Q: The target is the secretion system C-terminal sorting domain-containing protein from Flammeovirga.

Target sequence (its residues carry no prefix): MLLENNSTENLSIFSNWRIYPTLVQDTTTVYPPIIGELFKVEIHSVKNNILLYKSTHKGNTEINCKDWPEGIYKIHIRQGNHKFCFRFLIHLL

Starting antibody Fv (heavy chain H: and light chain L:, each numbered sequentially): VH: QVQLVQSGAELKKPGASVKLSCKASGYTSEYSVVSWVKQATGQGLEWIGEILPANGQQYYNEKFKGRATLTADKSTSTAYMELRSLRSEDSAVYFCARRDIERSEIIWGTGTTVTVSS VL: DIQMTQSPSSLSASVGDRVTITCKASDHRKYSFAWYQQKPGQAPRLLISGTSSLQTGVPSRFSGSGTGKDYTLTISSLQPEDFATYYCQQYSSGTATFGGGTKVEIK

In silico complex, binder last:
């Protein structure tokens, strides 16, 4: 799965969810296309499928990854009946 | 198995620029990060920066910001490091390294020697 | 800025000796801490990542540990092929910093 603005479940180019940065040092941010509407965020490590983050938000959401091991992570976003999946990378070498 | 082929040795005058290449032979993933490291003769390792070719995102050592530019061409699996305003202390071997996070391996290039002399 | 103090700068040891190399990092980020080996005329080789995770193909006589900001590389029984320079590295806040290196010479 691509590291930016990709979701196999979101075909609308006008629903511009963004995760930035996707090469992550300490933090990354979820940018919803509409501020004020609730969405759920869950983040799993790809390697071992461990849940590292679960929360509900309605605006730009900063995710603190400072103590996370290096690896590939999946962000699952749920808003109403819509699901989005993005990936980001923590590189520590 | 990925191998990294670095461009050949460079002889440059002070004030010139150099653009080094690092081509991956074989498959690389979108999670592959390319790093650049300088080593002057008889000296230690110095990190220049890194780039994620998949989206162009990059980080730099402050010592090299403004003089070094990292780029990548996904279609040719080649990463580049340009170093401008060369001076004698830039004479060194420059290594590229590529790491695919999923494999936990680092593959190194053989290095490119840059000599800056008047 | 990450500061990295590696010691000693050089050492001489006999085959079979236990060798310990230390680095004091400016940050306690254990997942970003690594050790590299470099032989003359060659690129560096990653030995250990994440403070203690041994890379594939690296002999088990190499080990790493860390407490707080203090990190160590240990070679439990030095072999002739271990003659090399060793570097620590930590990556934090978008910057990777190498230690100054430790040259290991076989007596």
């Amino acid at each position: 799965m691509l590291l930016e603005n990709n979701s196999t479940e979101n075909l609308s180019i006008f629903s511009n969810w963004r995760i930035y940065p996707t090469l992550v040092q300490d933090t990354t941010t979820v940018y919803p296309p509409i501020i004020g509407e609730l969405f759920k965020v869950e983040i799993h490590s790809v390697k071992n499928n461990i849940l590292l983050y679960k929360s509900t938000h309605k605006g730009n959401t900063e995710i603190n990854c400072k103590d996370w091991p290096e690896g590939i992570y999946k962000i699952h976003i749920r808003q109403g009946n819509h699901k989005f999946c993005f990936r980001f990378l923590i590189h520590l070498l | 198995q990925v191998q990294l082929v670095q461009s050949g040795a460079e002889l440059k005058k002070p004030g010139a620029s150099v653009k080094l290449s690092c081509k991956a032979s074989g498959y690389t993933s979108e999670y592959s990060v390319v790093s650049w490291v300088k080593q002057a003769t008889g000296q230690g390792l110095e990190w220049i920066g890194e780039i994620l070719p998949a989206n162009g995102q990059q980080y730099y050592n402050e010592k090299f910001k403004g003089r070094a530019t990292l780029t990548a061409d996904k279609s040719t699996s080649t990463a580049y490091m340009e170093l401008r305003s060369l001076r004698s202390e830039d004479s060194a071997v420059y290594f590229c390294a590529r790491r695919d996070i999923e494999r936990s391996e680092i593959i190194w290039g053989t290095g490119t020697t840059v000599t800056v002399s008047s | 800025d990450i500061q990295m103090t590696q010691s000693p700068s050089s050492l001489s040891a006999s085959v079979g000796d236990r060798v310990t190399i230390t680095c004091k990092a400016s940050d306690h980020r254990k997942y970003s801490f690594a050790w590299y080996q470099q032989k003359p005329g060659q690129a560096p080789r990653l030995l250990i990542s994440g403070t203690s995770s041994l890379q594939t193909g690296v002999p088990s006589r190499f080990s790493g540990s860390g407490t707080g900001k203090d990190y160590t590389l240990t070679i439990s029984s030095l072999q002739p092929e271990d003659f090399a320079t060793y570097y620590c590295q930590q990556y934090s806040s978008g910057t990777a910093t190498f230690g100054g290196g430790t040259k290991v010479e076989i007596k």

A: All structures and outcomes here are computed, and none comes from an experiment.

Q: The first round is H:Q57E, in CDR-H2. H:Gln57 rests against the target's Pro21 and Leu23 and hydrogen-bonds to the backbone of Thr22 and Leu23. Does the mutation leave predicted affinity intact?

A: Predicted affinity actually rises sharply, and this variant becomes the incumbent, the best design so far. H:Glu57 keeps both backbone bonds, adds another hydrogen bond to Thr22 and lies along the whole stretch from Tyr20 to Leu23. A carboxylate probably suits this loop because both its oxygens are strong acceptors.

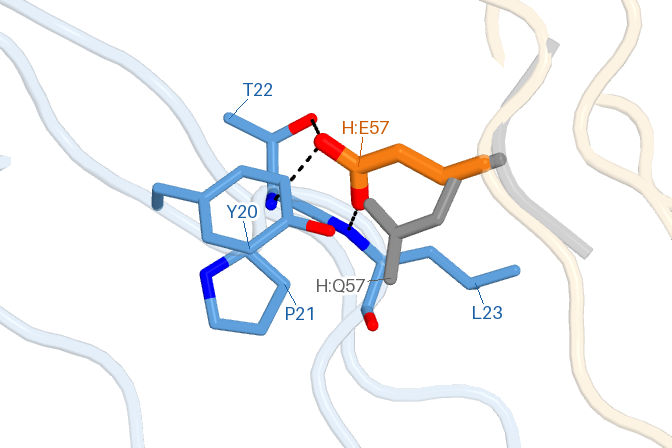
H:Q57E beside Tyr20, Pro21, Thr22 and Leu23, with the old side chain gray, the new one orange and target residues blue. Each close-up shows one of several predicted models, with close polar atoms joined by dashes; the text counts only contacts that most of the models share.

Q: In CDR-L1, L:Tyr31 lies against Asp67, Trp68 and Pro69. How does L:Y31I affect the computed favourability of binding?

A: It falls steeply. L:Ile31 makes no lasting contact with the target, and nearby L:Arg29 loses its hold on Asp26 and Lys66. A short, branched side chain seems unable to cover the surface that the flat ring reaches.

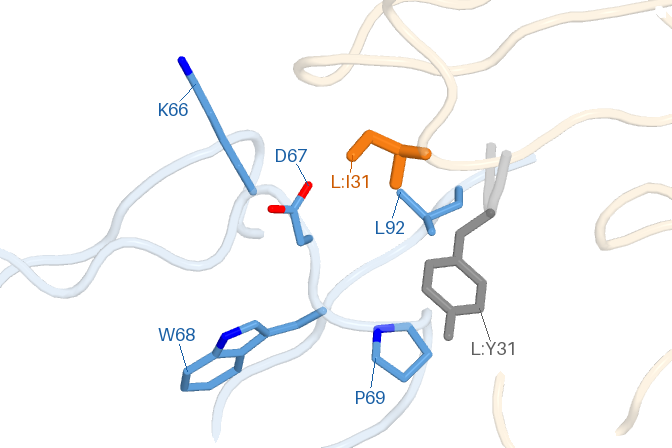
L:Y31I with target residues Lys66 to Pro69 and Leu92.

Q: L:Tyr91, in CDR-L3, hydrogen-bonds to Gln25 and touches Gln25, Leu92 and Leu93. Is L:Y91R predicted to be better, worse or the same as the incumbent?

A: Better, so it joins H:Q57E in the incumbent. L:Arg91 keeps the Gln25 bond and the Leu92 contact, and now hydrogen-bonds to the backbone of Leu93. That residue ends the target sequence shown, and a long, positively charged donor plausibly suits the oxygens there.

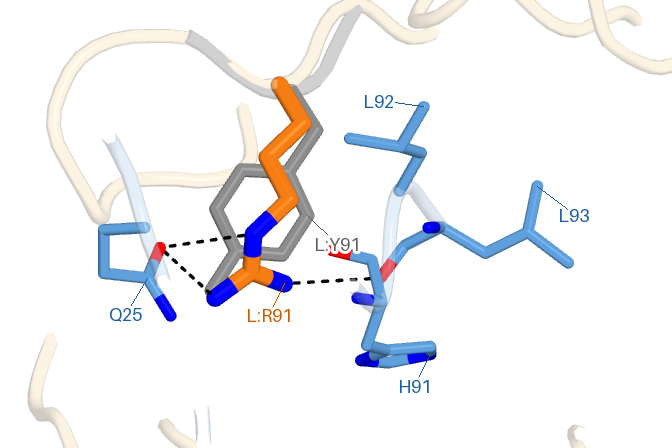
L:Y91R with Gln25, His91, Leu92 and Leu93.

Q: H:Ile101, in CDR-H3, sits against Glu70, Gly71 and His91. Is H:I101R worth synthesizing if my goal is tighter binding?

A: No, it is predicted to bind much worse. Although Glu70 offers an opposite charge, H:Arg101 finds no stable partner, and its neighbours H:Arg99 and H:Glu102 lose packing too. The spot probably needs a compact hydrophobic group that can lie close to the glycine.

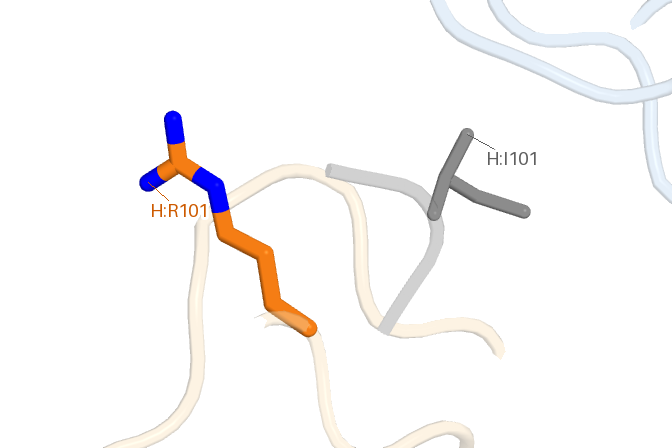
H:I101R, with the old binder laid onto the new pose and no target residue near enough to draw.

Q: H:Tyr59, in CDR-H2, touches Leu23 and Gln25 and hydrogen-bonds to the Leu23 backbone. Label H:Y59N as a predicted gain, loss or neutral change for binding.

A: Loss. H:Asn59 touches only Gln25, and the bond from L:Arg91 to Gln25 disappears. Asparagine is likely too small to reach Leu23, though this round cannot separate the lost packing from the lost hydrogen bond.

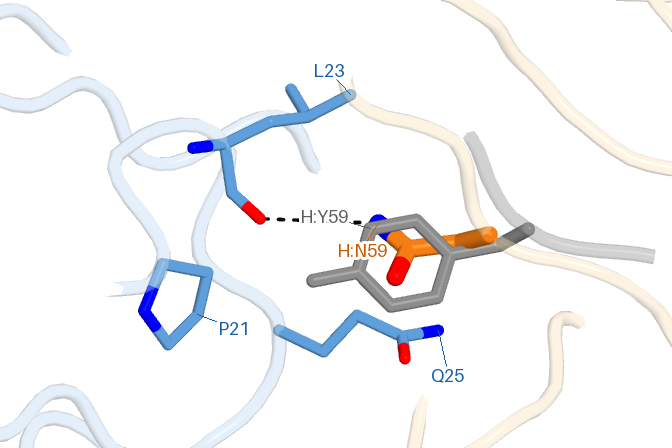
H:Y59N with Pro21, Leu23 and Gln25.

Q: H:Glu57 runs along Tyr20 to Leu23, hydrogen-bonding to Thr22 and Leu23. Were the binder to carry H:E57Y, how would it be expected to fare against the incumbent?

A: Far worse. H:Tyr57 still touches Tyr20, Pro21 and Leu23 and gains a hydrogen bond to Tyr20, but every bond to Thr22 and Leu23 is gone. Gripping the loop's backbone appears to matter more than covering it.

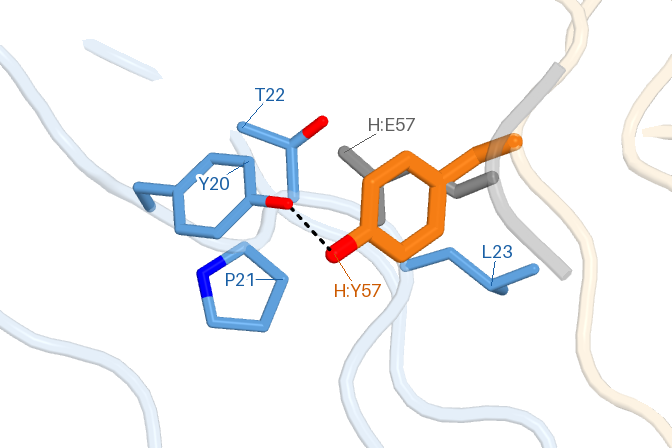
H:E57Y with Tyr20, Pro21, Thr22 and Leu23.

Q: H:Glu50, also in CDR-H2, touches Leu23 and hydrogen-bonds to Gln25 and His91. Does predicted affinity survive H:E50R intact?

A: No, it drops. H:Arg50 keeps the Leu23 contact and the Gln25 bond and reaches Leu93, bonding to its backbone, but gives up His91. H:Ile101 loses His91 as well. The new contacts apparently do not make up for an acceptor facing that histidine.

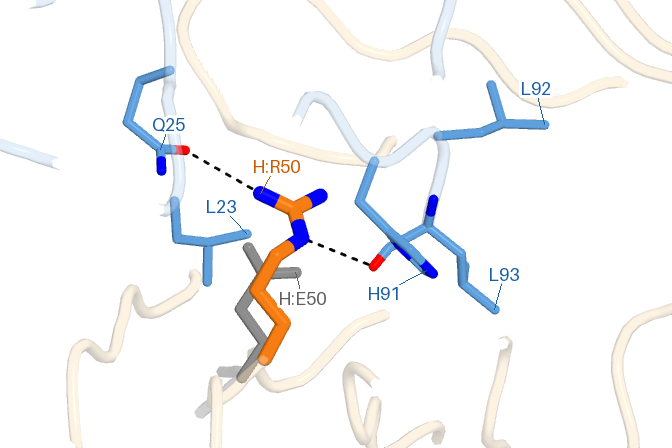
H:E50R with Leu23, Gln25 and His91 to Leu93.

Q: In CDR-H3, H:Arg99 forms a salt bridge with Glu70 and leans on His91 and Leu93. What does H:R99L do to the modelled favourability of binding?

A: It goes down. H:Leu99 preserves the packing on His91 and Leu93 but has no charge to pair with Glu70, which is the likely cost. The bond from H:Tyr31 to Arg87 also goes.

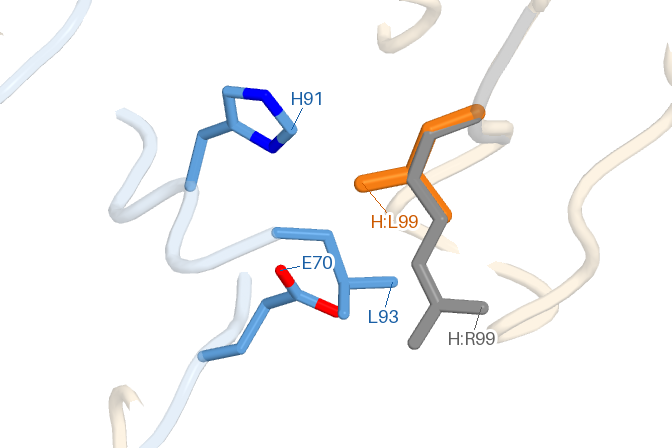
H:R99L with Glu70, His91 and Leu93.

Q: The next round is H:E50F, replacing the glutamate that touches Leu23 and bonds to Gln25 and His91. Is the prediction better, worse or the same?

A: Much worse. H:Phe50 touches all three residues but can hydrogen-bond to none, and L:Arg91 also loses its Gln25 bond. Arginine here forfeits one of the two bonds, while phenylalanine forfeits both and fares worse, suggesting that these polar groups need polar partners.

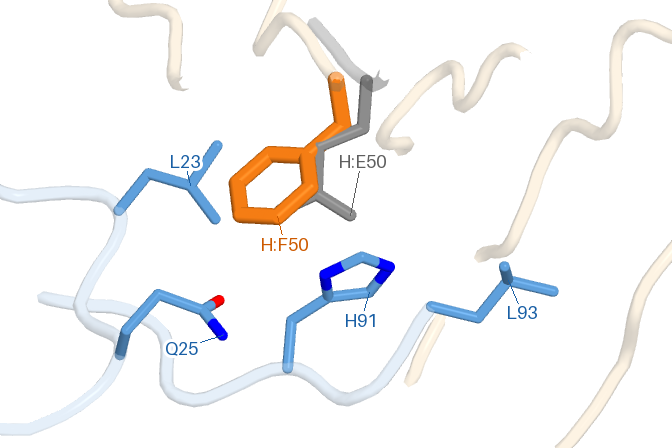
H:E50F with Leu23, Gln25, His91 and Leu93.

Q: H:Y59H replaces the tyrosine that contacts Leu23 and Gln25 and bonds to the Leu23 backbone. Is it worth making for tighter binding?

A: Probably not, as predicted binding is about unchanged and the incumbent stays. H:His59 lies against Leu23 without the backbone bond, while a few contacts appear elsewhere, including with the target's Leu2. Given the asparagine result, a ring against Leu23 seems to count for more than the hydrogen bond.

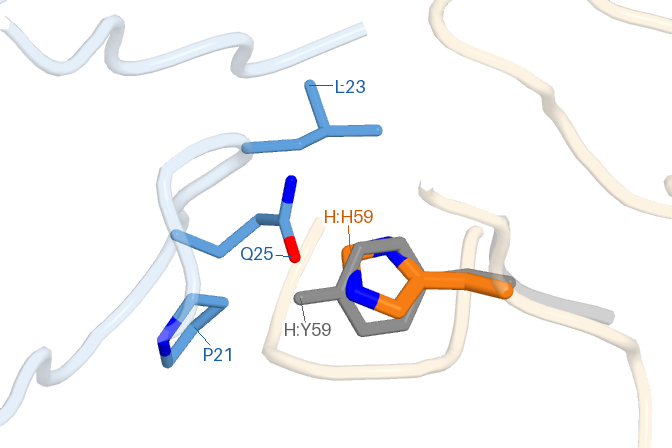
H:Y59H with Pro21, Leu23 and Gln25.

Q: L:Arg91 touches Leu92 and bonds to Gln25 and the Leu93 backbone. Is L:R91H a computed gain, a loss or neutral?

A: A loss. L:His91 bonds to Gln25 and rests on Leu92 and Leu93, much like the original tyrosine. Neither ring makes the backbone bond to Leu93, which supports that bond, perhaps helped by the positive charge, as arginine's advantage.

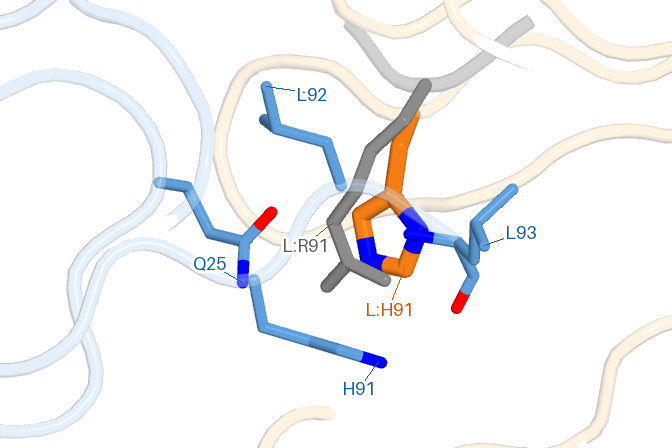
L:R91H with Gln25, His91, Leu92 and Leu93.

Q: Suppose the binder carries H:E57F, in place of the glutamate bonded to Thr22 and Leu23. How is it expected to compare with the incumbent?

A: Far worse. The prediction gives no reliable placement on the target, so no new contacts can be described. Phenylalanine's side chain cannot hydrogen-bond, and together with the tyrosine result this suggests that the loop needs a slim polar partner.

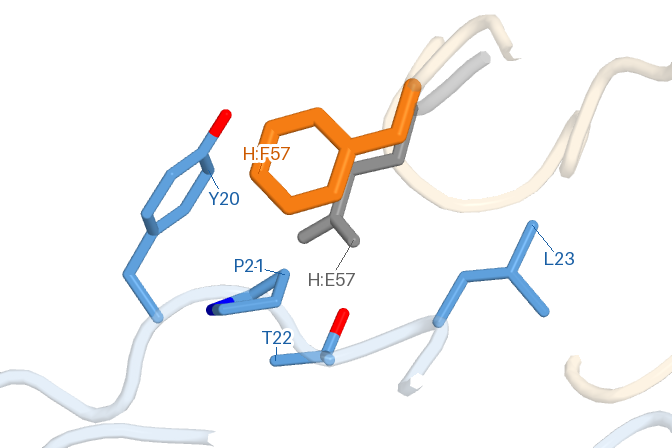
H:E57F laid onto the earlier design's pose, with Tyr20, Pro21, Thr22 and Leu23.

Q: H:Glu102, in CDR-H3, touches only Ile72. Does H:E102L preserve predicted affinity?

A: Yes, it is essentially intact, and with no gain the incumbent keeps glutamate. H:Leu102 touches the same Ile72 and nothing else changes. The charge seems dispensable, and a more hydrophobic side chain brings no evident benefit.

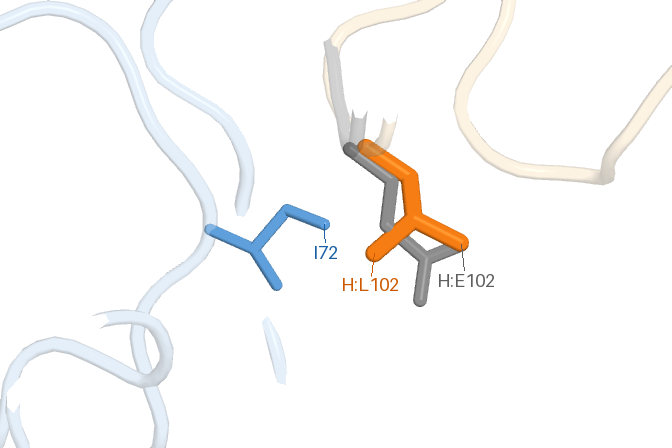
H:E102L with Ile72.

Q: On the heavy chain, H:Tyr31 in CDR-H1 covers Ile72 and Leu89 and hydrogen-bonds to Arg87. How does the computed favourability of binding respond to H:Y31W?

A: It hardly moves, so tyrosine stays. H:Trp31 spreads over Ile72, Arg87, Phe88 and Leu89. Its bond to Arg87 is gone, but H:Glu30 forms a salt bridge with that arginine. These changes may roughly cancel, with either ring able to cover the hydrophobic strands.

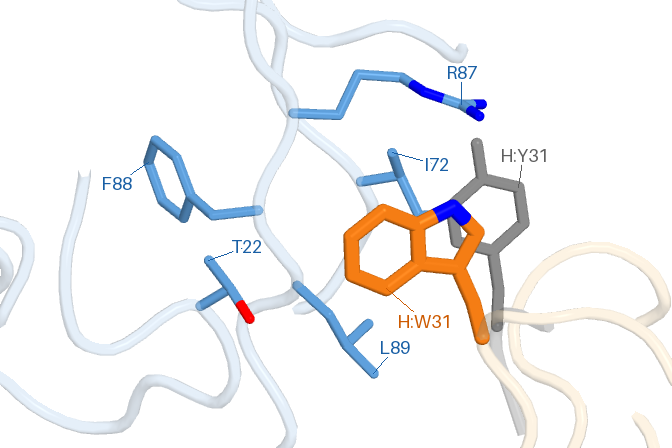
H:Y31W with Thr22, Ile72, Arg87, Phe88 and Leu89.

Q: H:R99Q replaces the arginine that pairs with Glu70 and leans on His91 and Leu93. Is it predicted to bind better, worse or the same?

A: Much worse. H:Gln99 hydrogen-bonds to Glu70 and His91, but both the salt bridge and the packing are lost. Leucine keeps the packing and suffers less, so arginine probably contributes through its long carbon chain as well as its charged tip.

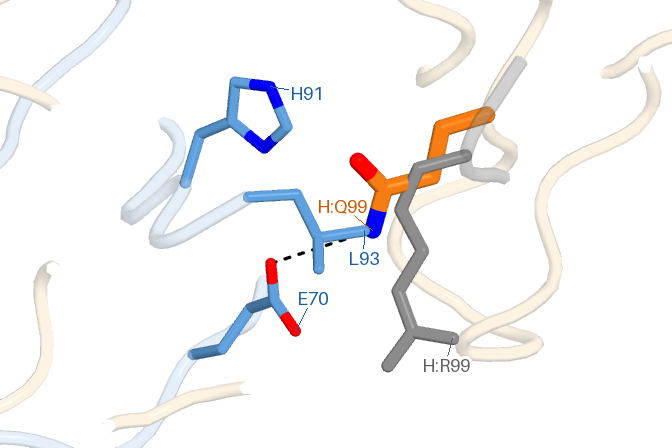
H:R99Q with Glu70, His91 and Leu93.

Q: On the light chain, L:Tyr31 lies against Asp67, Trp68 and Pro69. Would L:Y31F be worth synthesizing for tighter binding?

A: Probably not, since predicted binding looks unchanged, and tyrosine is retained. L:Phe31 makes the same contacts. Set beside isoleucine, this implies that the aromatic ring does the work and the hydroxyl adds little.

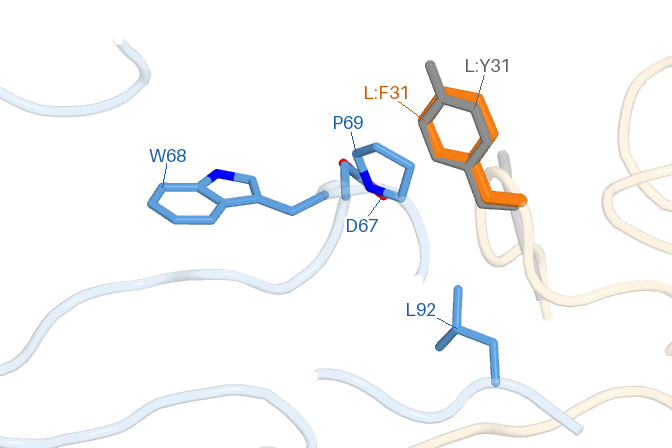
L:Y31F with Asp67, Trp68, Pro69 and Leu92.

Q: H:Ile106, in CDR-H3, only grazes Leu93. How would you label H:I106P for predicted binding: gain, loss or neutral?

A: Loss. H:Pro106 has no consistent target contact, while H:Arg99 comes away from His91 and L:Gln89 from Leu93. So faint an original contact hardly explains the result. Proline's constrained backbone may instead reshape the loop.

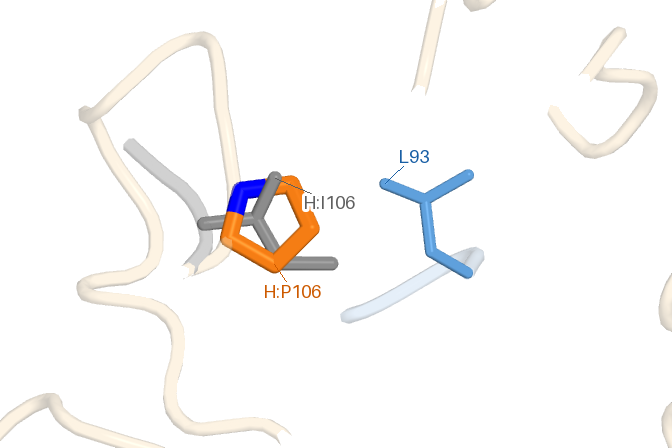
H:I106P with Leu93.

Q: H:Tyr31 covers Ile72 and Leu89 and bonds to Arg87. With H:Y31D, how would the binder be expected to fare relative to the incumbent?

A: Far worse. H:Asp31 still touches Ile72 and Leu89 and even forms a salt bridge with Arg87, so the contacts alone do not explain the drop. Since tyrosine and tryptophan do about equally well, the likely problem is a small charged group sitting on a hydrophobic patch.

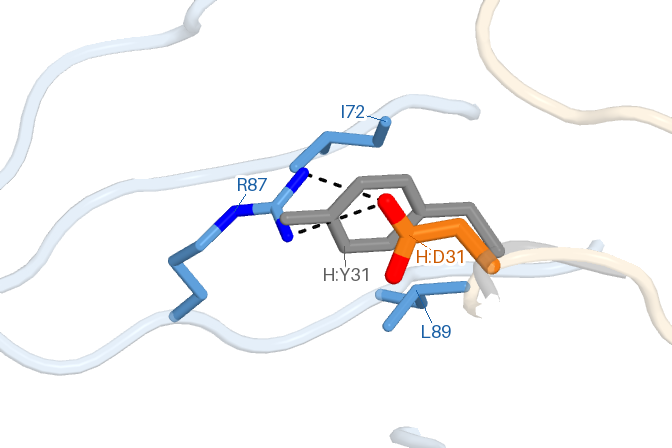
H:Y31D with Ile72, Arg87 and Leu89.

Q: Which design is best overall?

A: The one carrying H:Q57E and L:Y91R. It is predicted to bind far better than the starting antibody, and its interface is modelled with confidence.

Final sequence: VH: QVQLVQSGAELKKPGASVKLSCKASGYTSEYSVVSWVKQATGQGLEWIGEILPANGEQYYNEKFKGRATLTADKSTSTAYMELRSLRSEDSAVYFCARRDIERSEIIWGTGTTVTVSS VL: DIQMTQSPSSLSASVGDRVTITCKASDHRKYSFAWYQQKPGQAPRLLISGTSSLQTGVPSRFSGSGTGKDYTLTISSLQPEDFATYYCQQRSSGTATFGGGTKVEIK

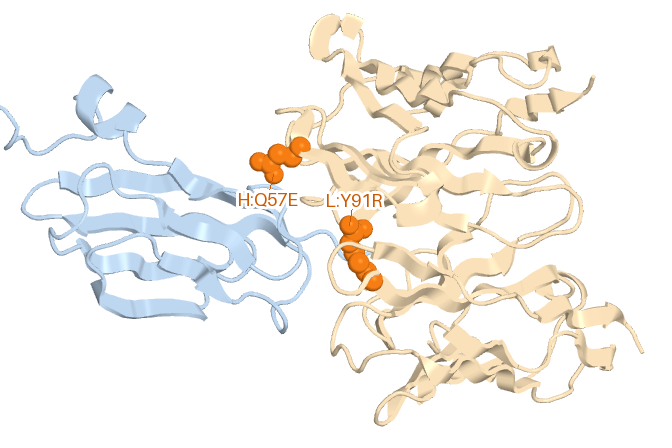
The whole final complex, with the target pale blue, the binder pale orange and the side chains that differ from the start as orange spheres.

Q: What does this target want from a binder?

A: The predictions favor well-placed polar groups at four positions. Glutamate at H:57 grips the Thr22 and Leu23 backbone, and glutamate at H:50 bridges Gln25 and His91. Arginine at L:91 links Gln25 to the Leu93 backbone, and arginine at H:99 pairs with Glu70 while lying against His91 and Leu93.

Around these they favor rings: tyrosine or phenylalanine at L:31 against Asp67 to Pro69, tyrosine or tryptophan at H:31 over Ile72 and Leu89, and tyrosine or histidine at H:59 against Leu23. Compact, hydrophobic isoleucine suits H:101, while H:102 accepts glutamate or leucine.

They disfavor aromatics at H:57, phenylalanine or arginine at H:50, histidine or tyrosine at L:91, uncharged replacements at H:99, smaller non-aromatic residues at the ring positions, and proline at H:106. A nearby opposite charge is not reason enough to add one, as both arginine at H:101 and aspartate at H:31 are predicted to weaken binding greatly.